# Shaping an antibody against peptidyl-prolyl cis-trans isomerase C

The binder covers a patch of peptidyl-prolyl cis-trans isomerase C where phenylalanine, methionine, valine and leucine lie among polar glutamines and charged lysines. It is an antibody Fv, numbered sequentially along each chain. All structures and binding outcomes here are predicted from modeled complexes, not measured.

Target: MAKTAAAMHILVKEEKLALDLLEQLKNGGDFEKLAKKHSTCPSGKKGGHLGEFKQGQMVPAFDKVVFSCPELEPTGPLHTQFGYHIIKVLYRK

Starting design: VH: QITLKESGPTLVKPTQTLTLTCTFSGFSLSDPSNYLSWIRQPPGKALEWLALITSTDEPLNNPSLKSRLTVTKDTSKNQVVLTMTNMDPVDTATYYCARNEDLDNFDYWGQGTLVTVSS VL: DIQMTQSPSSLSTSVGDRVTITCRASQGIAQGLAWYQQKPGKAPKLLIYEDDKLQSGVASRFSGSGSGTDFTFTISSLQPEDVATYFCQQIDIFRTTFGQGTKLEIK

Predicted structure:
């Protein structure tokens, strides 16, 4: 059973931008460049990397996506009170 | 100039409900980049983050206290209200409101208000 | 939650001395670590963000370093106005935790 994941995300304030970025990512766009350019989360300055974290550590909606979505596939947008997230799980262990 | 100020009772009896208001100026919670948090500090102890609210109406509460906390806002009055139920002497603390821009650090703080919970 | 452990819990030293305070996280910090100064009866003041970046208007004698789980805050030459408690802080995606603080005094 997976207890730990490493992931990246891009957080934006508008759904339209999130959908556009997700489309770019699915067509081979550079996740780190798009995060640095568009993400409003401080992790964007580091290419969207969140490092490793344990299941249950993040807010529930985010955690649910991270531990259920396909690895290495840009997933989203996930809407939270902070905006719209695009998530890419690097691995679970 | 950004300012925040906490107001409310300074003495509460055990089991009562605490209601604190943060009145702020110089920024708006209509702007989705602005977040407002409640943070408390028991005398001589570490700061503890309680909750935040953003331009949406859905707050994020500290999971250890979430059933006791309600956070609401009135954007037109630049006010955020914290309600905390079933107060206990261990909840005696200075209560602060603070702003963070997006998910960054707390750059502006209110002066704090000491709330004592005792019989 | 990520637990933040500071050491020492208190420190008494002389004007002009180099002061070092450490903070250890229970797991790696991805979004960076901040340091705050809090004087008696006052709210905390942000000094250092993103591990080692100096907040605008903060004196250059304050610095931060470290990565992963181990972080250090330094005052290169202690001044009388630096008497305060110092806290580290991390953000764990939408939740934050603080170190328990280090009380700094001048002997």
């Amino acid at each position: 059973m997976a207890k730990t994941a490493a992931a990246m995300h891009i957080l934006v304030k508008e759904e339209k931008l999130a959908l556009d970025l997700l489309e770019q990512l699915k067509n081979g766009g550079d996740f780190e460049k798009l995060a640095k350019k568009h993400s409003t989360c401080p992790s964007g300055k580091k290419g969207g990397h969140l490092g490793e974290f344990k299941q249950g550590q993040m807010v529930p909606a985010f955690d649910k996506v991270v531990f259920s979505c396909p690895e290495l596939e840009p997933t989203g947008p996930l809407h939270t009170q902070f905006g719209y997230h695009i998530i890419k799980v690097l691995y679970r262990k | 100039q950004i300012t925040l100020k906490e107001s409310g009772p300074t003495l509460v009896k055990p089991t009562q409900t605490l209601t604190l208001t943060c009145t702020f100026s110089g920024f708006s919670l209509s702007d989705p980049s602005n977040y407002l948090s409640w943070i408390r500090q028991p005398p001589g102890k570490a700061l503890e983050w309680l909750a935040l609210i953003t331009s949406t109406d859905e707050p994020l509460n500290n999971p250890s206290l979430k059933s006791r906390l309600t956070v609401t806002k009135d954007t037109s009055k630049n006010q955020v209200v914290l309600t905390m139920t079933n107060m206990d002497p261990v909840d005696t603390a200075t209560y602060y409101c603070a702003r963070n821009e997006d998910l960054d650090n707390f750059d502006y703080w209110g002066q704090g208000t000491l709330v004592t919970v005792s019989s | 939650d990520i637990q933040m452990t500071q050491s020492p819990s208190s420190l008494s030293t002389s004007v002009g001395d180099r002061v070092t305070i450490t903070c250890r996280a229970s797991q790696g910090i991805a979004q960076g670590l901040a340091w705050y100064q809090q004087k008696p009866g006052k709210a905390p003041k942000l000094l250092i963000y993103e591990d080692d970046k100096l907040q605008s208007g903060v004196a250059s004698r304050f610095s931060g370093s470290g990565s992963g789980t181990d972080f250090t805050f330094t005052i290169s030459s202690l001044q009388p106005e630096d008497v305060a408690t110092y806290f580290c802080q991390q953000i764990d995606i939408f939740r934050t935790t603080f170190g328990q603080g280090t009380k700094l005094e001048i002997k």

Each variant modifies the working design, the best so far, and is compared with it.

## 1. Heavy-chain D104F + light-chain I93G

Heavy-chain D104 grazes target P42, while light-chain I93 rests against target L50 and M58. Does this pair strengthen or weaken the complex?

Prediction: Weakens it. F104 finds no steady partner and G93 only brushes M58, so lost hydrophobic packing may be the cost. The starting design stays.

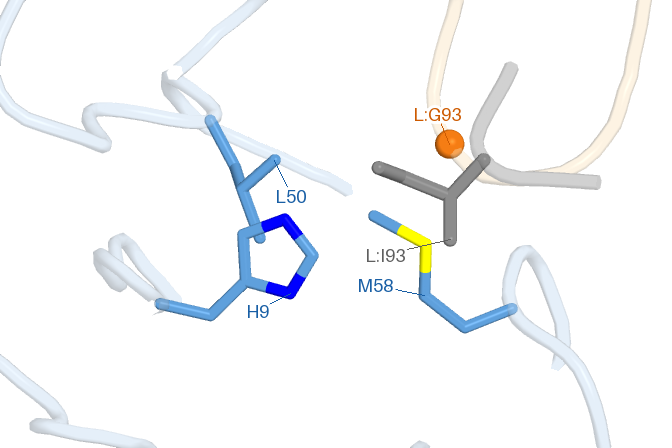
Light-chain I93G near target H9, L50 and M58, with the old side chain gray, the new orange and the target blue. Only one of the repeated predictions is pictured each time, with dashes for its possible hydrogen bonds; some don't hold up in repeat predictions, and the text doesn't count them.

## 2. Light-chain D92L + T96S

Light-chain D92 lies against target Q57 and hydrogen-bonds to it; T96 has no stable contact. What's the binding verdict?

Prediction: Favorable, with stronger binding, so this becomes the working design. L92 gives up the hydrogen bond but touches both Q57 and target M58, while S96 stays disengaged. Leucine plausibly suits the nonpolar methionine, though neither mutation is tested alone.

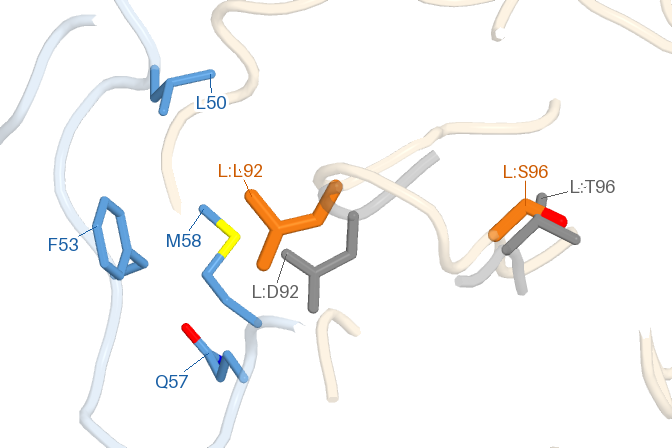
Light-chain D92L + T96S with target L50, F53, Q57 and M58.

## 3. Heavy-chain S33G + L52A + light-chain F94L

Heavy-chain S33 skims target K13, and L52 meets target F82. Light-chain F94 nestles against target V59, F82 and H85. Is this variant worth synthesizing for tighter binding?

Prediction: No, it probably binds far worse. It cannot be placed reliably on the target, perhaps because the side chains around F82 shrink together.

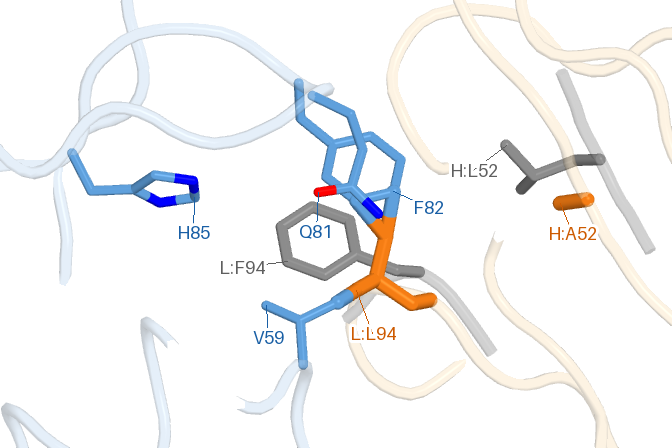
Light-chain F94L + heavy-chain L52A with target V59, Q81, F82 and H85.

## 4. Heavy-chain Y35M + light-chain Q27H + F94M

Heavy-chain Y35 hydrogen-bonds to target K13 and, like light-chain F94, touches target F82. Light-chain Q27 hydrogen-bonds to target Q57 and the E52 backbone. How does affinity respond?

Prediction: It decreases. M35 keeps F82 but loses K13, H27 trades its hydrogen bonds for contact with target K54, and M94 merely grazes target V59. Flexible methionines probably replace the rings poorly, although H27 may share the blame.

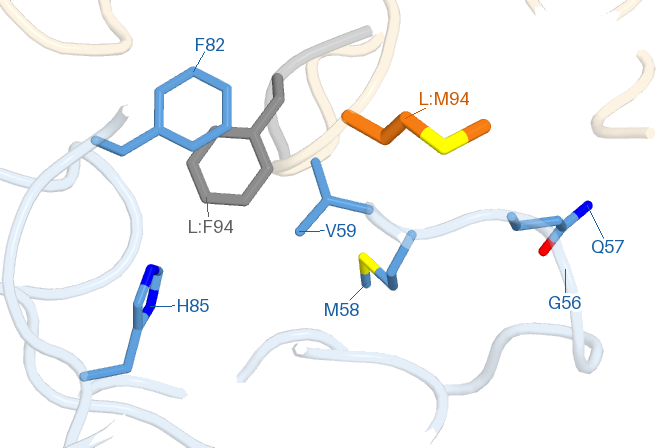
Light-chain F94M near target V59, F82 and H85.

## 5. Heavy-chain Y35A + E58D

Heavy-chain Y35 spans target K13 and F82, while E58 just reaches target Q81. Should this pair enhance or reduce affinity?

Prediction: Reduce it. D58 fits against Q81 and adds a backbone hydrogen bond, but A35 holds nothing steadily. Losing the tyrosine likely outweighs the gain.

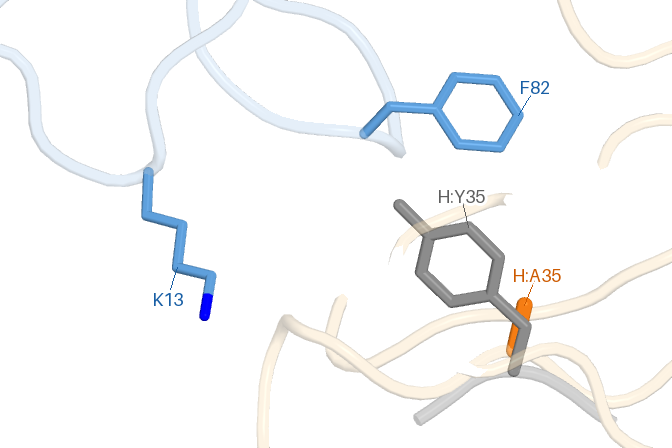
Heavy-chain Y35A with target K13 and F82.

## 6. Heavy-chain E58P + light-chain L92S

Heavy-chain E58 brushes target Q81, and light-chain L92 covers target Q57 and M58. Better binder, worse or equivalent?

Prediction: Worse. P58 still only brushes Q81, heavy-chain T56 loses that residue, and S92 has no lasting contact. Serine may be too short, or proline may distort its loop.

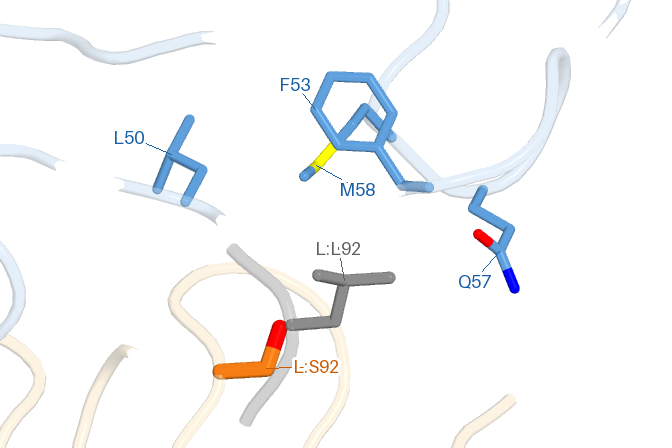
Light-chain L92S near target Q57 and M58.

## 7. Heavy-chain D31N + light-chain I93G

Heavy-chain D31 has no steady partner, whereas light-chain I93 now contacts target H9, L50, M58 and F62. Does the pair strengthen or weaken the complex?

Prediction: Strengthens it, and both mutations join the working design. N31 stays disengaged, G93 skims target Q57, M58 and V59, and light-chain L92 loses M58. However, heavy-chain E58 and D102 settle against target Q81 and T40 respectively, and light-chain F94 reaches target H9.

Glycine may let the interface reseat. Since I93G also appears in the unfavorable variant 1, the accompanying mutations seem to matter.

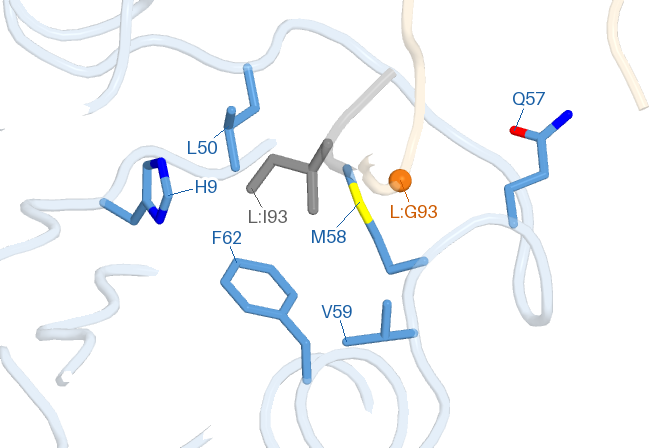
Light-chain I93G among target H9, L50, Q57, M58, V59 and F62.

## 8. Heavy-chain N100Q + light-chain E50I

Heavy-chain N100 makes no stable contact; light-chain E50 lies along target K45 and forms a salt bridge with it. What's the binding verdict?

Prediction: Indifferent, with no real change, so neither is kept. Q100 remains unengaged, I50 still leans on K45, and heavy-chain L103 gains target C41. Packing along lysine's hydrocarbon stem may offset the lost charge pair.

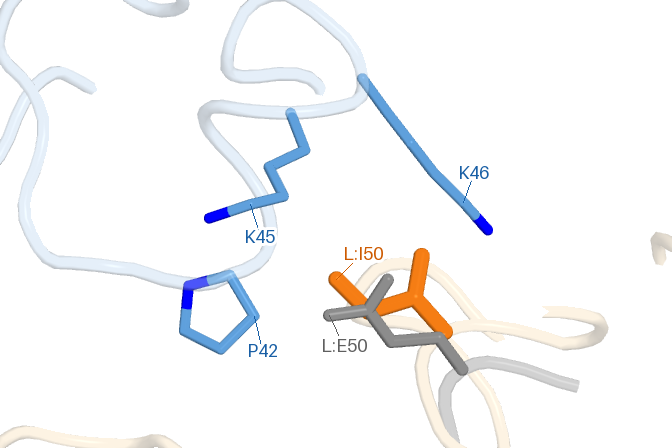
Light-chain E50I with target P42, K45 and K46.

## 9. Heavy-chain S33T + T56V

Heavy-chain S33 grazes target K13, and T56 rests on target Q81. Is this variant worth making for tighter binding?

Prediction: No, it probably binds worse. V56 retains Q81, but heavy-chain E58 loses its packing there and T33 has no steady contact. Threonine's hydroxyl at 56 might help organize the loop, though the contacts leave the cause unclear.

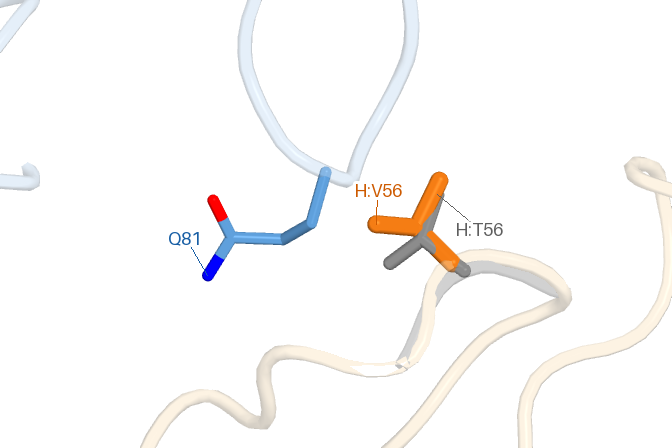
Heavy-chain T56V beside target Q81.

## 10. Heavy-chain Y35F + P59Y + light-chain F94I

Heavy-chain Y35 engages target K13 and F82, and the P59 backbone hydrogen-bonds to target Q81. Light-chain F94 touches target H9, V59, F82 and H85. What happens to affinity?

Prediction: It falls sharply, and no trustworthy binding geometry emerges. Removing tyrosine's hydroxyl and the ring at 94 could explain this, as could the bulky Y59.

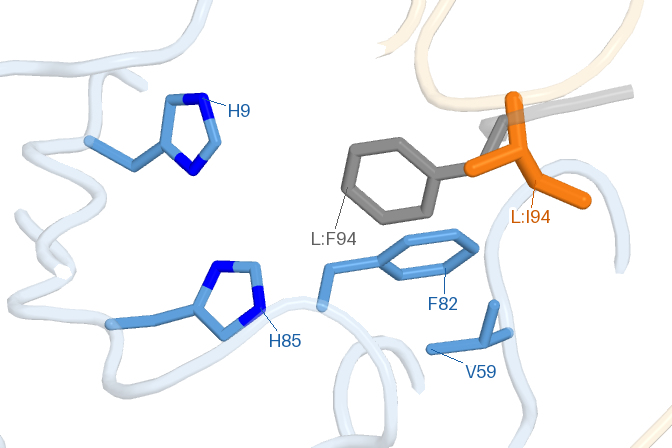
Light-chain F94I with target H9, V59, F82 and H85.

## 11. Heavy-chain E58G + light-chain L33V

Heavy-chain E58 presses against target Q81; light-chain L33 has no consistent contact. Is the pair affinity-enhancing or affinity-reducing?

Prediction: Reducing. G58 hardly reaches Q81, heavy-chain T56 slips off it, and light-chain F94 loses target H9, although light-chain L92 regains target M58. Glycine may loosen the loop holding Q81.

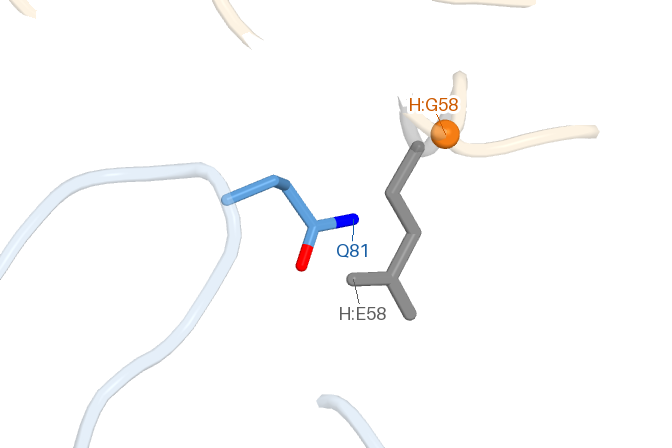
Heavy-chain E58G beside target Q81.

## 12. Heavy-chain Y35Q + light-chain D51Y

Heavy-chain Y35 links target K13 and F82, and light-chain D51 forms a salt bridge with target K46. Better binder, worse or equivalent?

Prediction: Far worse. Q35 holds neither partner, and Y51 touches K46 without pairing charges. Heavy-chain P32 loses its backbone hydrogen bond to K13, while neighboring S33 gains a bond there. Disturbing both lysine sites probably compounds the damage.

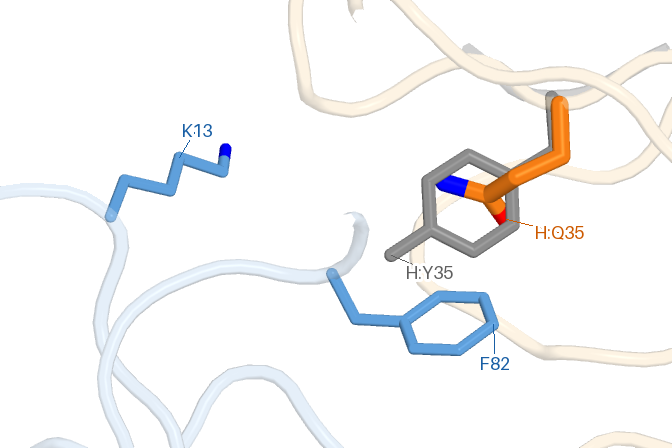
Heavy-chain Y35Q with target K13 and F82.

## 13. Heavy-chain P59N + D104F + light-chain E50I

Heavy-chain P59 bonds through its backbone to target Q81, D104 skims target P42, and light-chain E50 pairs with target K45. Do these mutations strengthen or weaken the complex?

Prediction: They strengthen it, and all enter the working design. N59 preserves the backbone bond, I50 lies along K45 without a salt bridge, and F104 covers P42 and target F82. Heavy-chain L103 shifts from F82 to P42, and light-chain F94 from target H9 to L11.

The added ring plausibly extends the hydrophobic interface. It finds no steady contact in variant 1, however, so any benefit seems to depend on its surroundings.

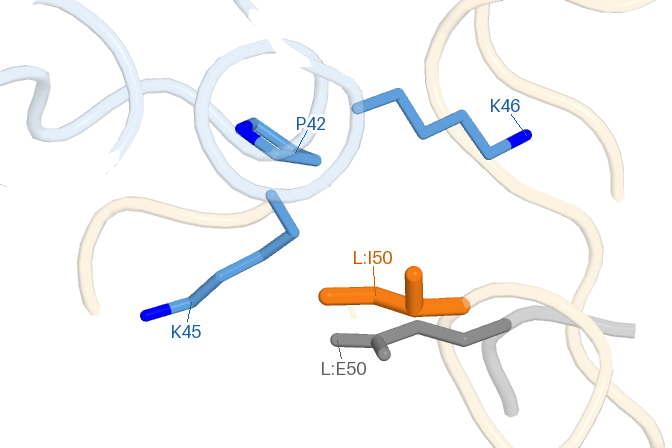
Light-chain E50I near target P42, K45 and K46.

## 14. Heavy-chain L60Y + light-chain L92S

Heavy-chain L60 sits against target V59 and F82, and light-chain L92 against target Q57. What's the binding verdict?

Prediction: Very unfavorable, with much weaker binding and no dependable placement. Tyrosine may crowd the space beside F82, while serine probably sacrifices packing, as in variant 6.

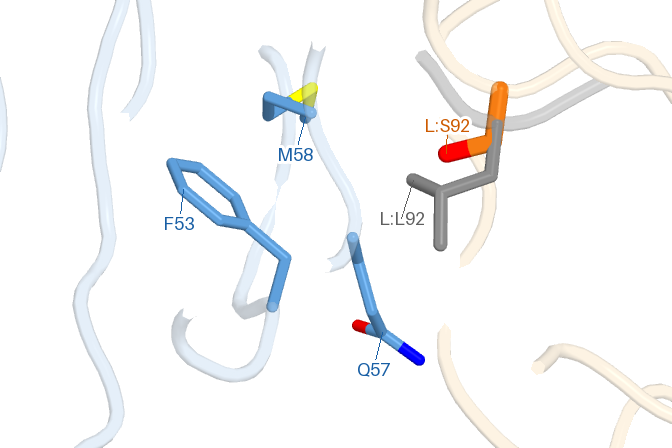
Light-chain L92S, overlaid on the earlier design's pose, with target F53, Q57 and M58.

## 15. Heavy-chain L103V + light-chain G93D

Heavy-chain L103 rests on target P42; light-chain G93 lightly touches target Q57, M58 and V59. Is this variant worth synthesizing for tighter binding?

Prediction: No, it probably binds far worse. V103 scarcely reaches P42, while D93 contacts M58 and V59 and hydrogen-bonds to the latter's backbone. Placing a charge beside nonpolar side chains may cost more than these contacts return.

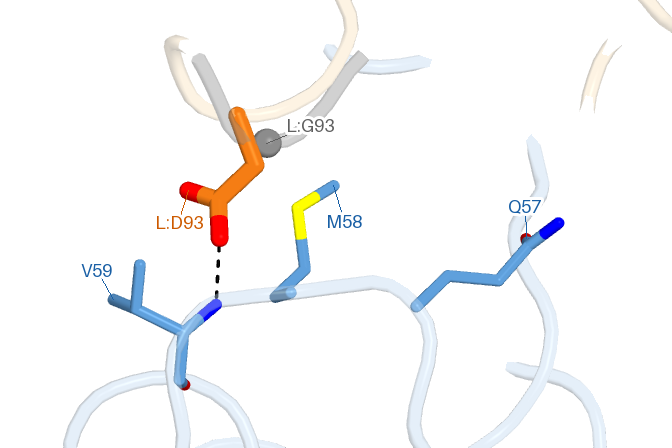
Light-chain G93D with target Q57, M58 and V59.

## What this target wants

Variant 13 is the best overall, predicted to bind far better than the start. It carries heavy-chain D31N + P59N + D104F and light-chain E50I + D92L + I93G + T96S.

Final design: VH: QITLKESGPTLVKPTQTLTLTCTFSGFSLSNPSNYLSWIRQPPGKALEWLALITSTDENLNNPSLKSRLTVTKDTSKNQVVLTMTNMDPVDTATYYCARNEDLFNFDYWGQGTLVTVSS VL: DIQMTQSPSSLSTSVGDRVTITCRASQGIAQGLAWYQQKPGKAPKLLIYIDDKLQSGVASRFSGSGSGTDFTFTISSLQPEDVATYFCQQILGFRSTFGQGTKLEIK

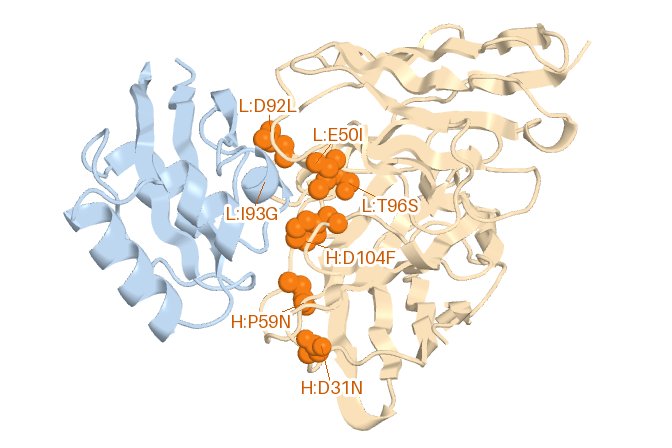
The final complex, with the target pale blue, the binder pale orange and side chains changed from the start as orange spheres.

The predictions favor surrounding target F82 with aromatic rings at heavy-chain 35 and 104 and light-chain 94, plus leucines at heavy-chain 52 and 60. Nearby, they favor heavy-chain L103 against target P42, and light-chain L92 beside target Q57, followed by a small, uncharged G93.

Polar contacts complete the modeled interface. Target K13 takes heavy-chain Y35's hydroxyl, D102's charge and P32's backbone. Heavy-chain T54, T56, E58 and the backbone at 59 hold target Q81. Light-chain Q27 and R95 hydrogen-bond to target Q57, and light-chain D51 pairs with target K46, whereas target K45 accepts a nonpolar partner.

The predictions disfavor variants that replace heavy-chain Y35 or E58 or light-chain F94, enlarge heavy-chain L60, shorten heavy-chain L103, or put serine at light-chain 92 or aspartate at 93. Because these mutations come in combinations, their individual costs remain inferences.